User: This nanobody is designed against a ferrous iron transporter FeoA-like domain-containing protein from Eubacteriales.

Target: MEGVGCMPLTMAREGEENVIKKIGGREETRQFLENLGFVSGGTVTVISEINGNMIVNVKDSRVAIGKDMANHIMV

Starting nanobody: QVQLVESVGGLVQPGDSLRLSCAASGPISDYNPMAWFRQVPGKEREFVSHIFLISIMMYADSVEGRFTISRDSAKRTVYLQMNTLAPEDTAAYYCAAARRPNPRVSDPRIYESWGQGTLVTVSS

The predicted pose of the binder on its target:
Amino acid sequence: MEGVGCMPLTMAREGEENVIKKIGGREETRQFLENLGFVSGGTVTVISEINGNMIVNVKDSRVAIGKDMANHIMV
Amino acid sequence: QVQLVESVGGLVQPGDSLRLSCAASGPISDYNPMAWFRQVPGKEREFVSHIFLISIMMYADSVEGRFTISRDSAKRTVYLQMNTLAPEDTAAYYCAAARRPNPRVSDPRIYESWGQGTLVTVSS
């Protein structure tokens, strides 16, 4: 699943800024995430985890992402 | 065309919780983003929360940490769990749906379908 030197966002530590390497999933889902700023080369910071959802900052947006979706975001 | 029907709201005390639901009918799926807005008379409609699929959610700063949006795909229903309610949460709450995902989630103009609204009153 993970390539050498990358991990799914679910393994990132709170407060740690990570550079997004790739986003998997279906086209509509990827495009929505990309429009929010989840793009290759962009940064994402995990703020907290609540009830299985990850709260993250990307660009100027705070987004809550479920584990299934976060597993498709490689950093 | 999509039709949206909110659950009955209520009158509650500060600190209480309340759960709203919004049942959708018509040509709608998880690929139609859904949202909650609220409006106090004399003010503009305010974004509360947004969900795309079941796993991508956004919240207004004023409700983050207190409110949770969720979606049941089988029932075609979106929920708003409102915890730690305060008098400033008193408003008419509206469910909304968009035809397709759009990054401007807090802009009411992207939502083409709206419920009739349901009143939530938090006593002061």

How does it sit on the target?

Reply: Its CDR2 loop runs along a target strand, with binder S55 and M57 making backbone hydrogen bonds to target G66 and A64. Binder H50, F52, I56, P101 and V105 gather around the target's helical F32, and framework E64 forms a salt bridge with target R62. Numbering is sequential along each chain, with no antibody scheme. All structures and binding effects here are computed, from a model's assessment of the interface, rather than measured.

User: If F52Y/I54E is made, would you call the result a stronger or weaker binder?

Reply: Much stronger, by prediction. Binder Y52 keeps the contact with target F32, and also touches and hydrogen-bonds to target T29, which binder L53 largely lets go. Position 54 has no stable contact before or after. The added hydroxyl plausibly explains the gain, though neither replacement is isolated. This mutant becomes the template, the design carried forward.

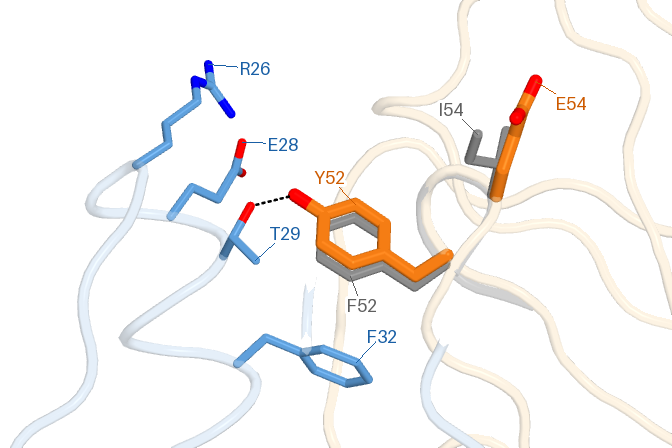
F52Y/I54E, with old side chains gray, new ones orange, and target R26, E28, T29 and F32 blue. These views use one predicted model apiece and draw its polar contacts as dashes; the discussion ignores those that don't recur across predictions.

User: Suppose someone swaps in I56L/P103Q. Is that an upgrade for binding?

Reply: No, a large predicted downgrade. In the template, I56 nestles against target F32, L33 and M69, while P103 in CDR3 meets target N35. The mutant cannot be placed reliably on the target, and this pair alone cannot tell us which replacement is responsible.

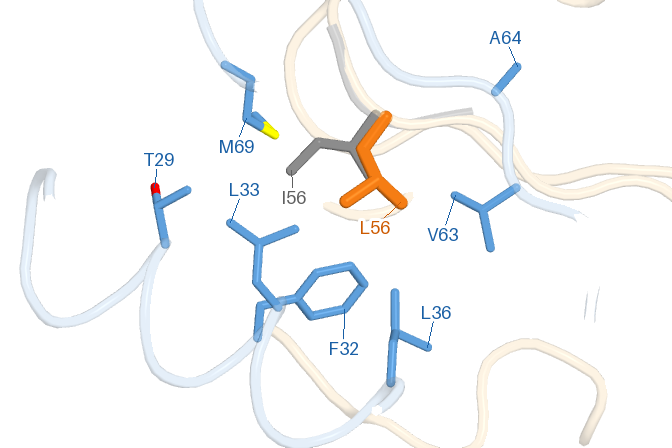
I56L beside target F32, L33 and M69.

User: Would trading the template for M57Y/P103A improve our hit?

Reply: No, it is modelled as a major setback. Binder M57 lies against target N53 and A64 where the backbones pair, and P103 rests on target N35. No dependable complex emerges. A rigid ring may fit poorly beside the strand, or losing proline may loosen CDR3.

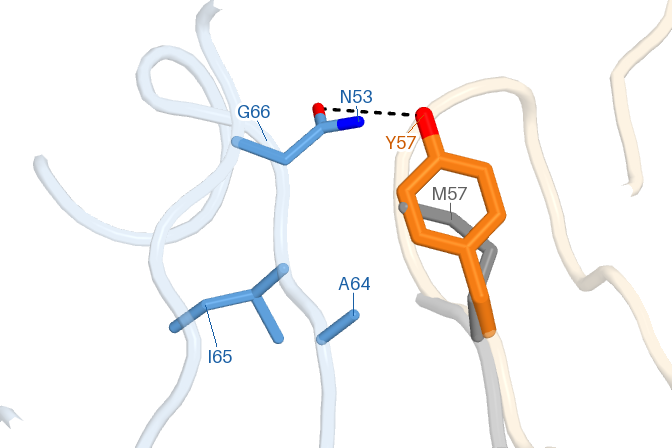
M57Y beside target N53, A64 and G66.

User: How would you describe the impact of S55R on binding?

Reply: Strongly negative, most likely, with no convincing placement predicted. Binder S55 bonds to target G66 through its backbone, which arginine could also do in principle. I infer that such a close approach leaves little room for a long, charged side chain.

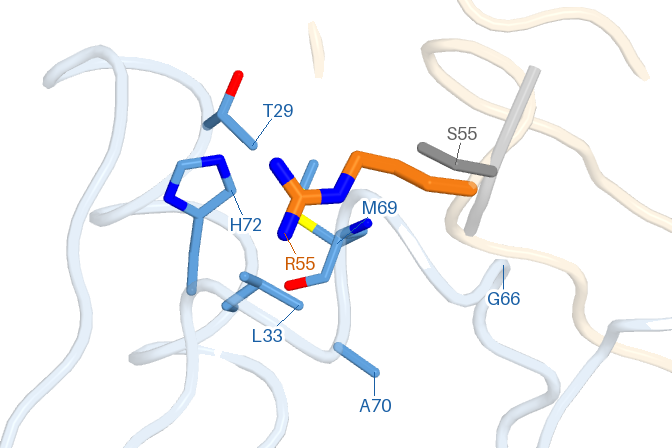
S55R overlaid on the template's pose, with target G66, M69 and H72.

User: What does L53F/I56L do to affinity?

Reply: It sharply lowers predicted affinity. Binder L53 only grazes target T29 and M69, whereas I56 sits in the hydrophobic patch of target F32, L33 and M69. Both replacements stay nonpolar, so shape may be the trouble, but the mutant's position is too uncertain to tell.

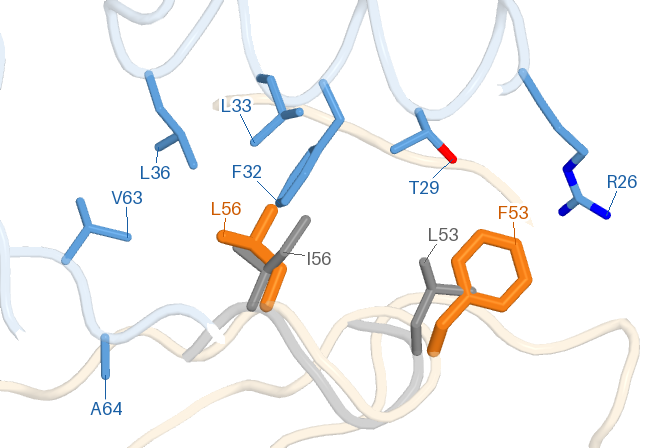
L53F/I56L near target T29, F32 and L33.

User: With I56Y, is the binder stronger or weaker?

Reply: Far weaker, the model suggests, and it finds no clear way to dock. Tyrosine puts a larger ring and a polar tip where isoleucine fits against target F32, L33 and M69, probably more than that patch can accommodate.

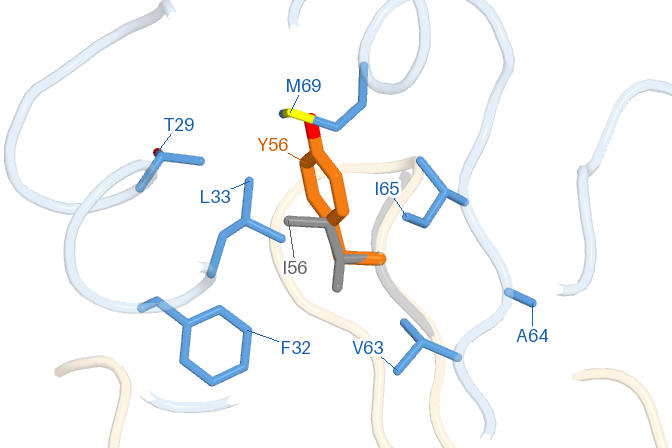
I56Y overlaid on the template's pose, with target F32, L33 and M69.

User: Would swapping in Y52G/I56T be an upgrade?

Reply: No, a steep computed downgrade, without a trustworthy complex. Glycine removes the ring that meets target F32 and the hydroxyl available to target T29, while threonine brings polarity into the hydrophobic patch. Either could be costly.

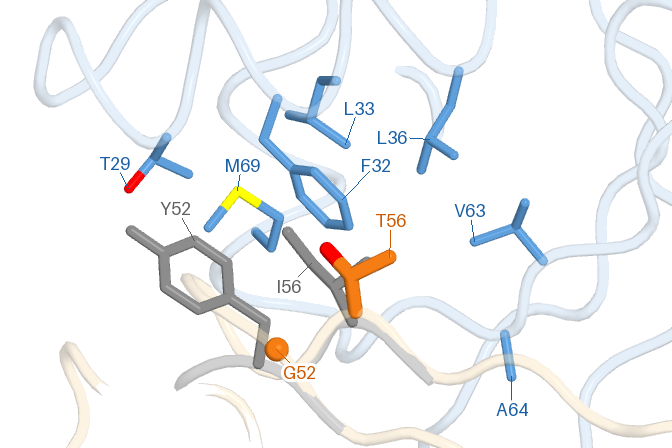
Y52G/I56T overlaid on the template's pose, with target T29, F32, L33 and M69.

User: Does L53F by itself improve our hit?

Reply: No, a severe setback is predicted, and the binding arrangement becomes uncertain. The leucine's faint contacts with target T29 and M69 do not explain so large an effect. Still, this replacement alone could account for the L53F/I56L result.

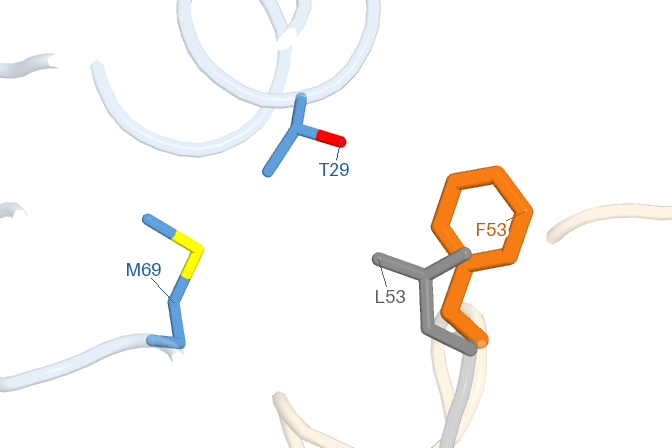
L53F beside target T29 and M69.

User: What is the impact of Y31W/M58E?

Reply: Very negative, going by the prediction. Binder Y31 in CDR1 leans on target R26, and M58 covers target L36 and V63. The mutant has no settled placement. A charge against those nonpolar residues seems unfavorable, though the bulkier tryptophan may contribute.

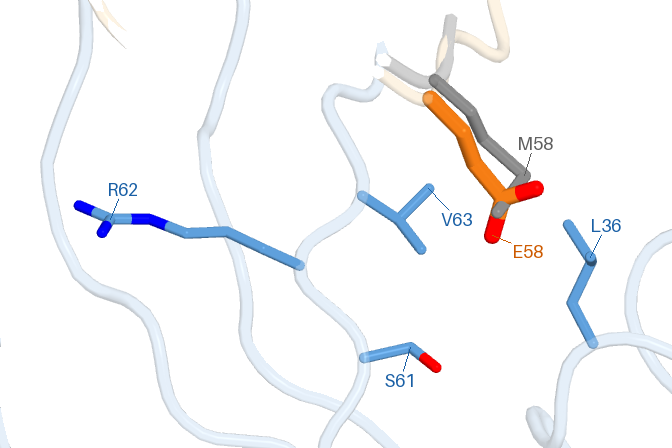
M58E near target L36, R62 and V63.

User: What does R100K/V105N do to affinity?

Reply: It is expected to lower it greatly. In this template, R100 forms a salt bridge with target E28 and V105 touches target F32. Lysine keeps the charge but changes its reach, and asparagine offers an amide to an aromatic ring. Without a credible complex, both remain suspects.

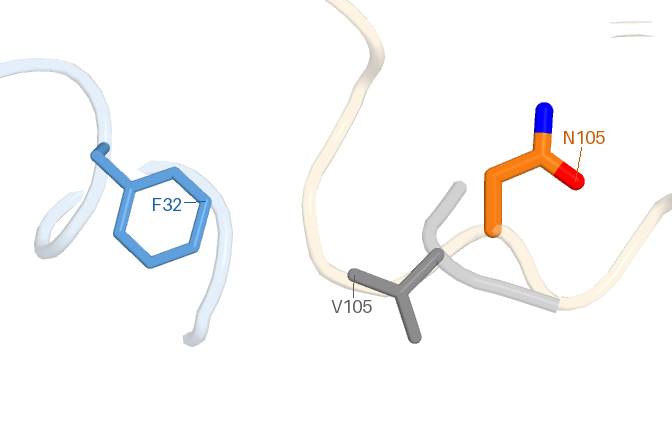
V105N beside target F32.

User: Would you call the N102G mutant stronger or weaker?

Reply: Much weaker, as modelled, with its position on the target unresolved. Binder N102 merely brushes target F32, so direct contact explains little. Glycine between P101 and P103 may let CDR3 stray from a useful shape.

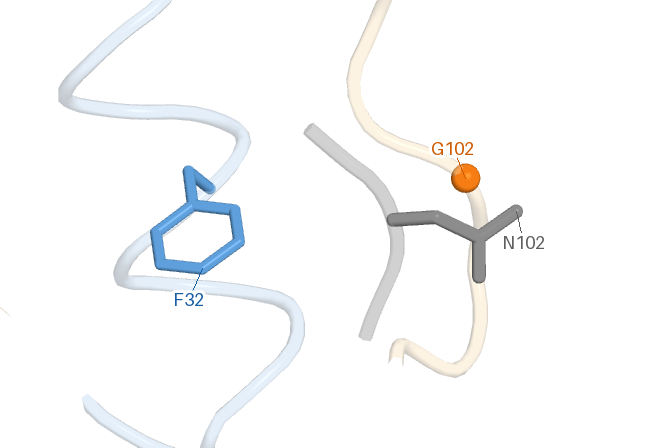
N102G beside target F32.

User: Suppose H50F/M57I goes in. Is that an upgrade?

Reply: No, a predicted downgrade. Binder F50 touches target F32 as histidine does, and I57 keeps both the backbone bond and the packing with target A64, but loses target N53. Methionine's longer reach may matter, although a cost from F50 cannot be excluded.

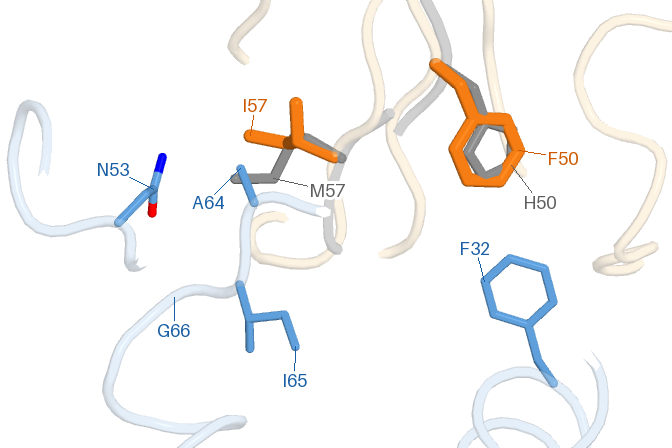
H50F/M57I with target F32, N53 and A64.

User: Would moving to P101A/N102D improve our hit?

Reply: No, it computes as a big setback. Binder P101 presses against target E28 and F32, which alanine hardly reaches, while position 102 skims F32 either way. Binder S55 gains target M69, but Y31 loses target R26, H50 loses target F32, and Y52 loses its hydrogen bond. That suggests changes in CDR3 can disturb the other loops.

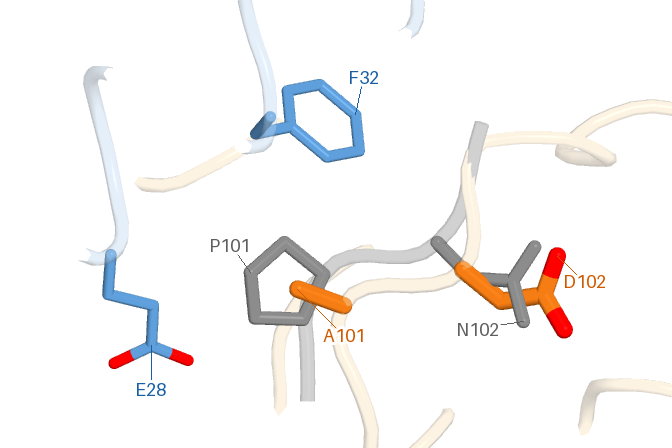
P101A/N102D with target E28 and F32.

User: How would you describe the impact of S29T in the binder?

Reply: Positive, according to the prediction. Neither serine nor threonine at this CDR1 position makes a lasting target contact, so contacts do not explain the gain. The branched side chain might steady the loop. S29T joins F52Y/I54E in the template.

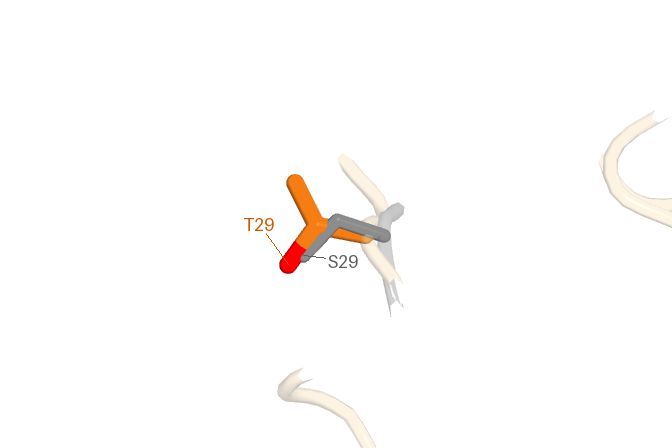
S29T in the binder, with no target residue near enough to draw.

User: What does I56L do to this template's affinity?

Reply: Nothing meaningful; predicted affinity holds steady. Leucine keeps target F32 and M69 and trades L33 for L36 and V63. Binder S55 gains target M69, while V105 loses target F32. This points toward P103Q in the earlier I56L/P103Q loss, though that mutant lacks S29T. The template keeps isoleucine.

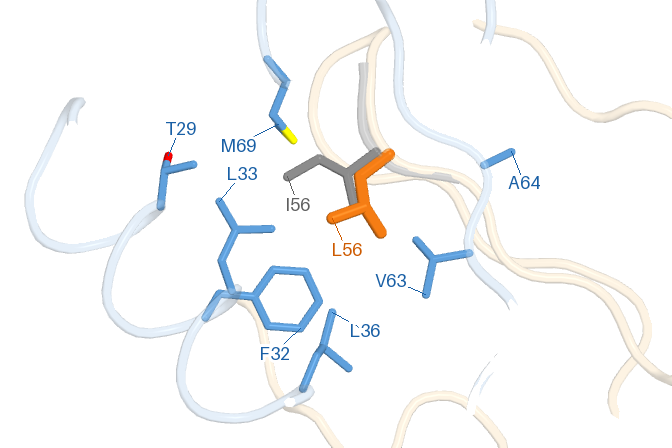
I56L among target F32, L33, L36, V63 and M69.

User: If L53D/P101R is made, is the result stronger or weaker?

Reply: Far weaker in the prediction, which gives no reliable arrangement. Aspartate puts a charge where binder L53 lightly meets target T29 and M69. Arginine might seem suited to target E28, but it removes the compact proline that fits against both E28 and F32. The two effects cannot be separated.

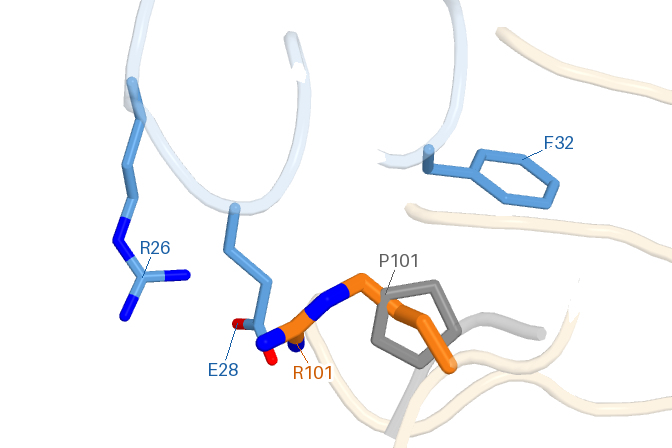
P101R overlaid on the template's pose, with target R26, E28 and F32.

User: Is swapping in Y31R/Y52W an upgrade?

Reply: No, a large downgrade is expected. Binder R31 gains a salt bridge with target E28, but puts a positive charge near target R26, tyrosine's former packing partner. Binder W52 contacts target E28, T29 and F32 without the hydrogen bond to T29. Repulsion, the missing bond or both may outweigh the new contacts.

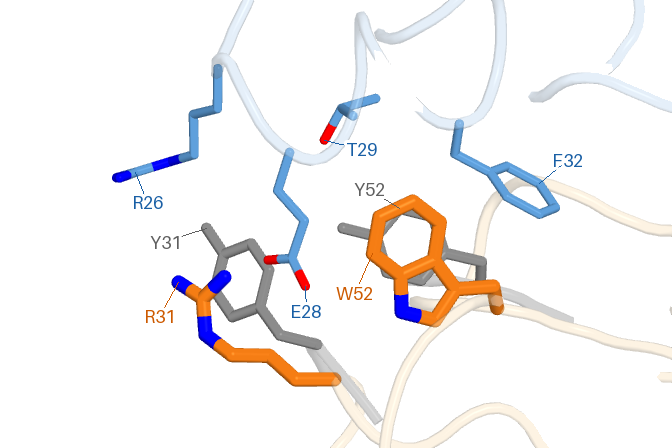
Y31R/Y52W with target R26, E28, T29 and F32.

User: Would replacing the template with P101N/P103A improve our hit?

Reply: No, the model calls it a serious setback. Binder N101 hydrogen-bonds to target E28 in place of proline's packing, and A103 touches target F32 as well as N35. However, binder Y31 loses target R26, M58 loses target L36, and Y52 loses its hydrogen bond. The prolines may hold a loop shape that seats the whole interface.

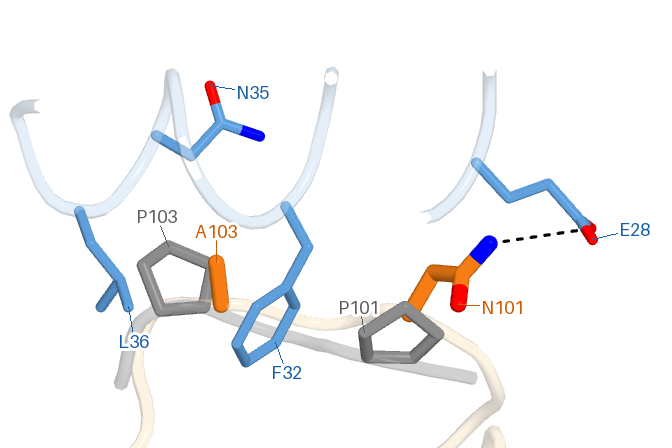
P101N/P103A with target E28, F32, N35 and L36.

User: Which design comes out best overall?

Reply: The one carrying S29T/F52Y/I54E. It is predicted to bind far better than the start, and its interface is modelled with confidence.

Final nanobody: QVQLVESVGGLVQPGDSLRLSCAASGPITDYNPMAWFRQVPGKEREFVSHIYLESIMMYADSVEGRFTISRDSAKRTVYLQMNTLAPEDTAAYYCAAARRPNPRVSDPRIYESWGQGTLVTVSS

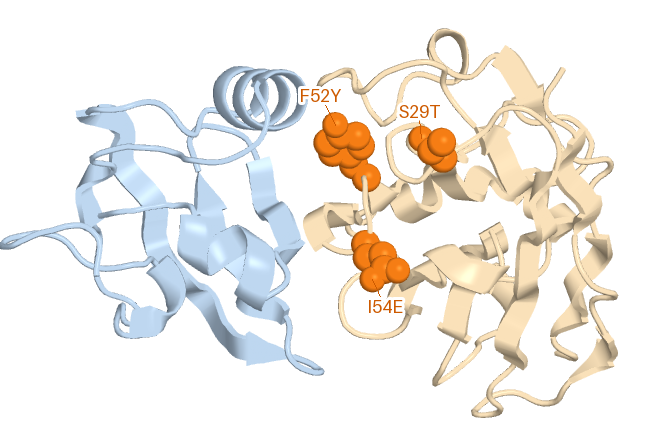
The whole final complex, with the target pale blue, the binder pale orange and the S29T/F52Y/I54E side chains as orange spheres.

User: What does this target want from a binder?

Reply: The predictions favor a close, largely nonpolar fit around target F32, supplied by binder H50, Y52, I56, P101 and V105. Position 52 does best with tyrosine, which combines a ring with a hydrogen bond to target T29. Position 56 suits a medium aliphatic side chain, either isoleucine or, at least alongside S29T, leucine.

Along the target strand, they favor a small serine at binder 55 and methionine at 57 for the backbone pairing, nonpolar M58 over target L36 and V63, and a retained acidic E64 opposite target R62. Elsewhere in the binder, they favor Y31 against target R26, threonine at 29, and an intact P101, N102 and P103 stretch.

They disfavor arginine at 55, aromatic bulk at 53 or 56, and glycine at 102. Polar or charged replacements at the nonpolar contacts also look risky, though that evidence comes from mutants with paired changes. A new salt bridge or hydrogen bond to target E28 brings no predicted benefit when established contacts are lost along with it.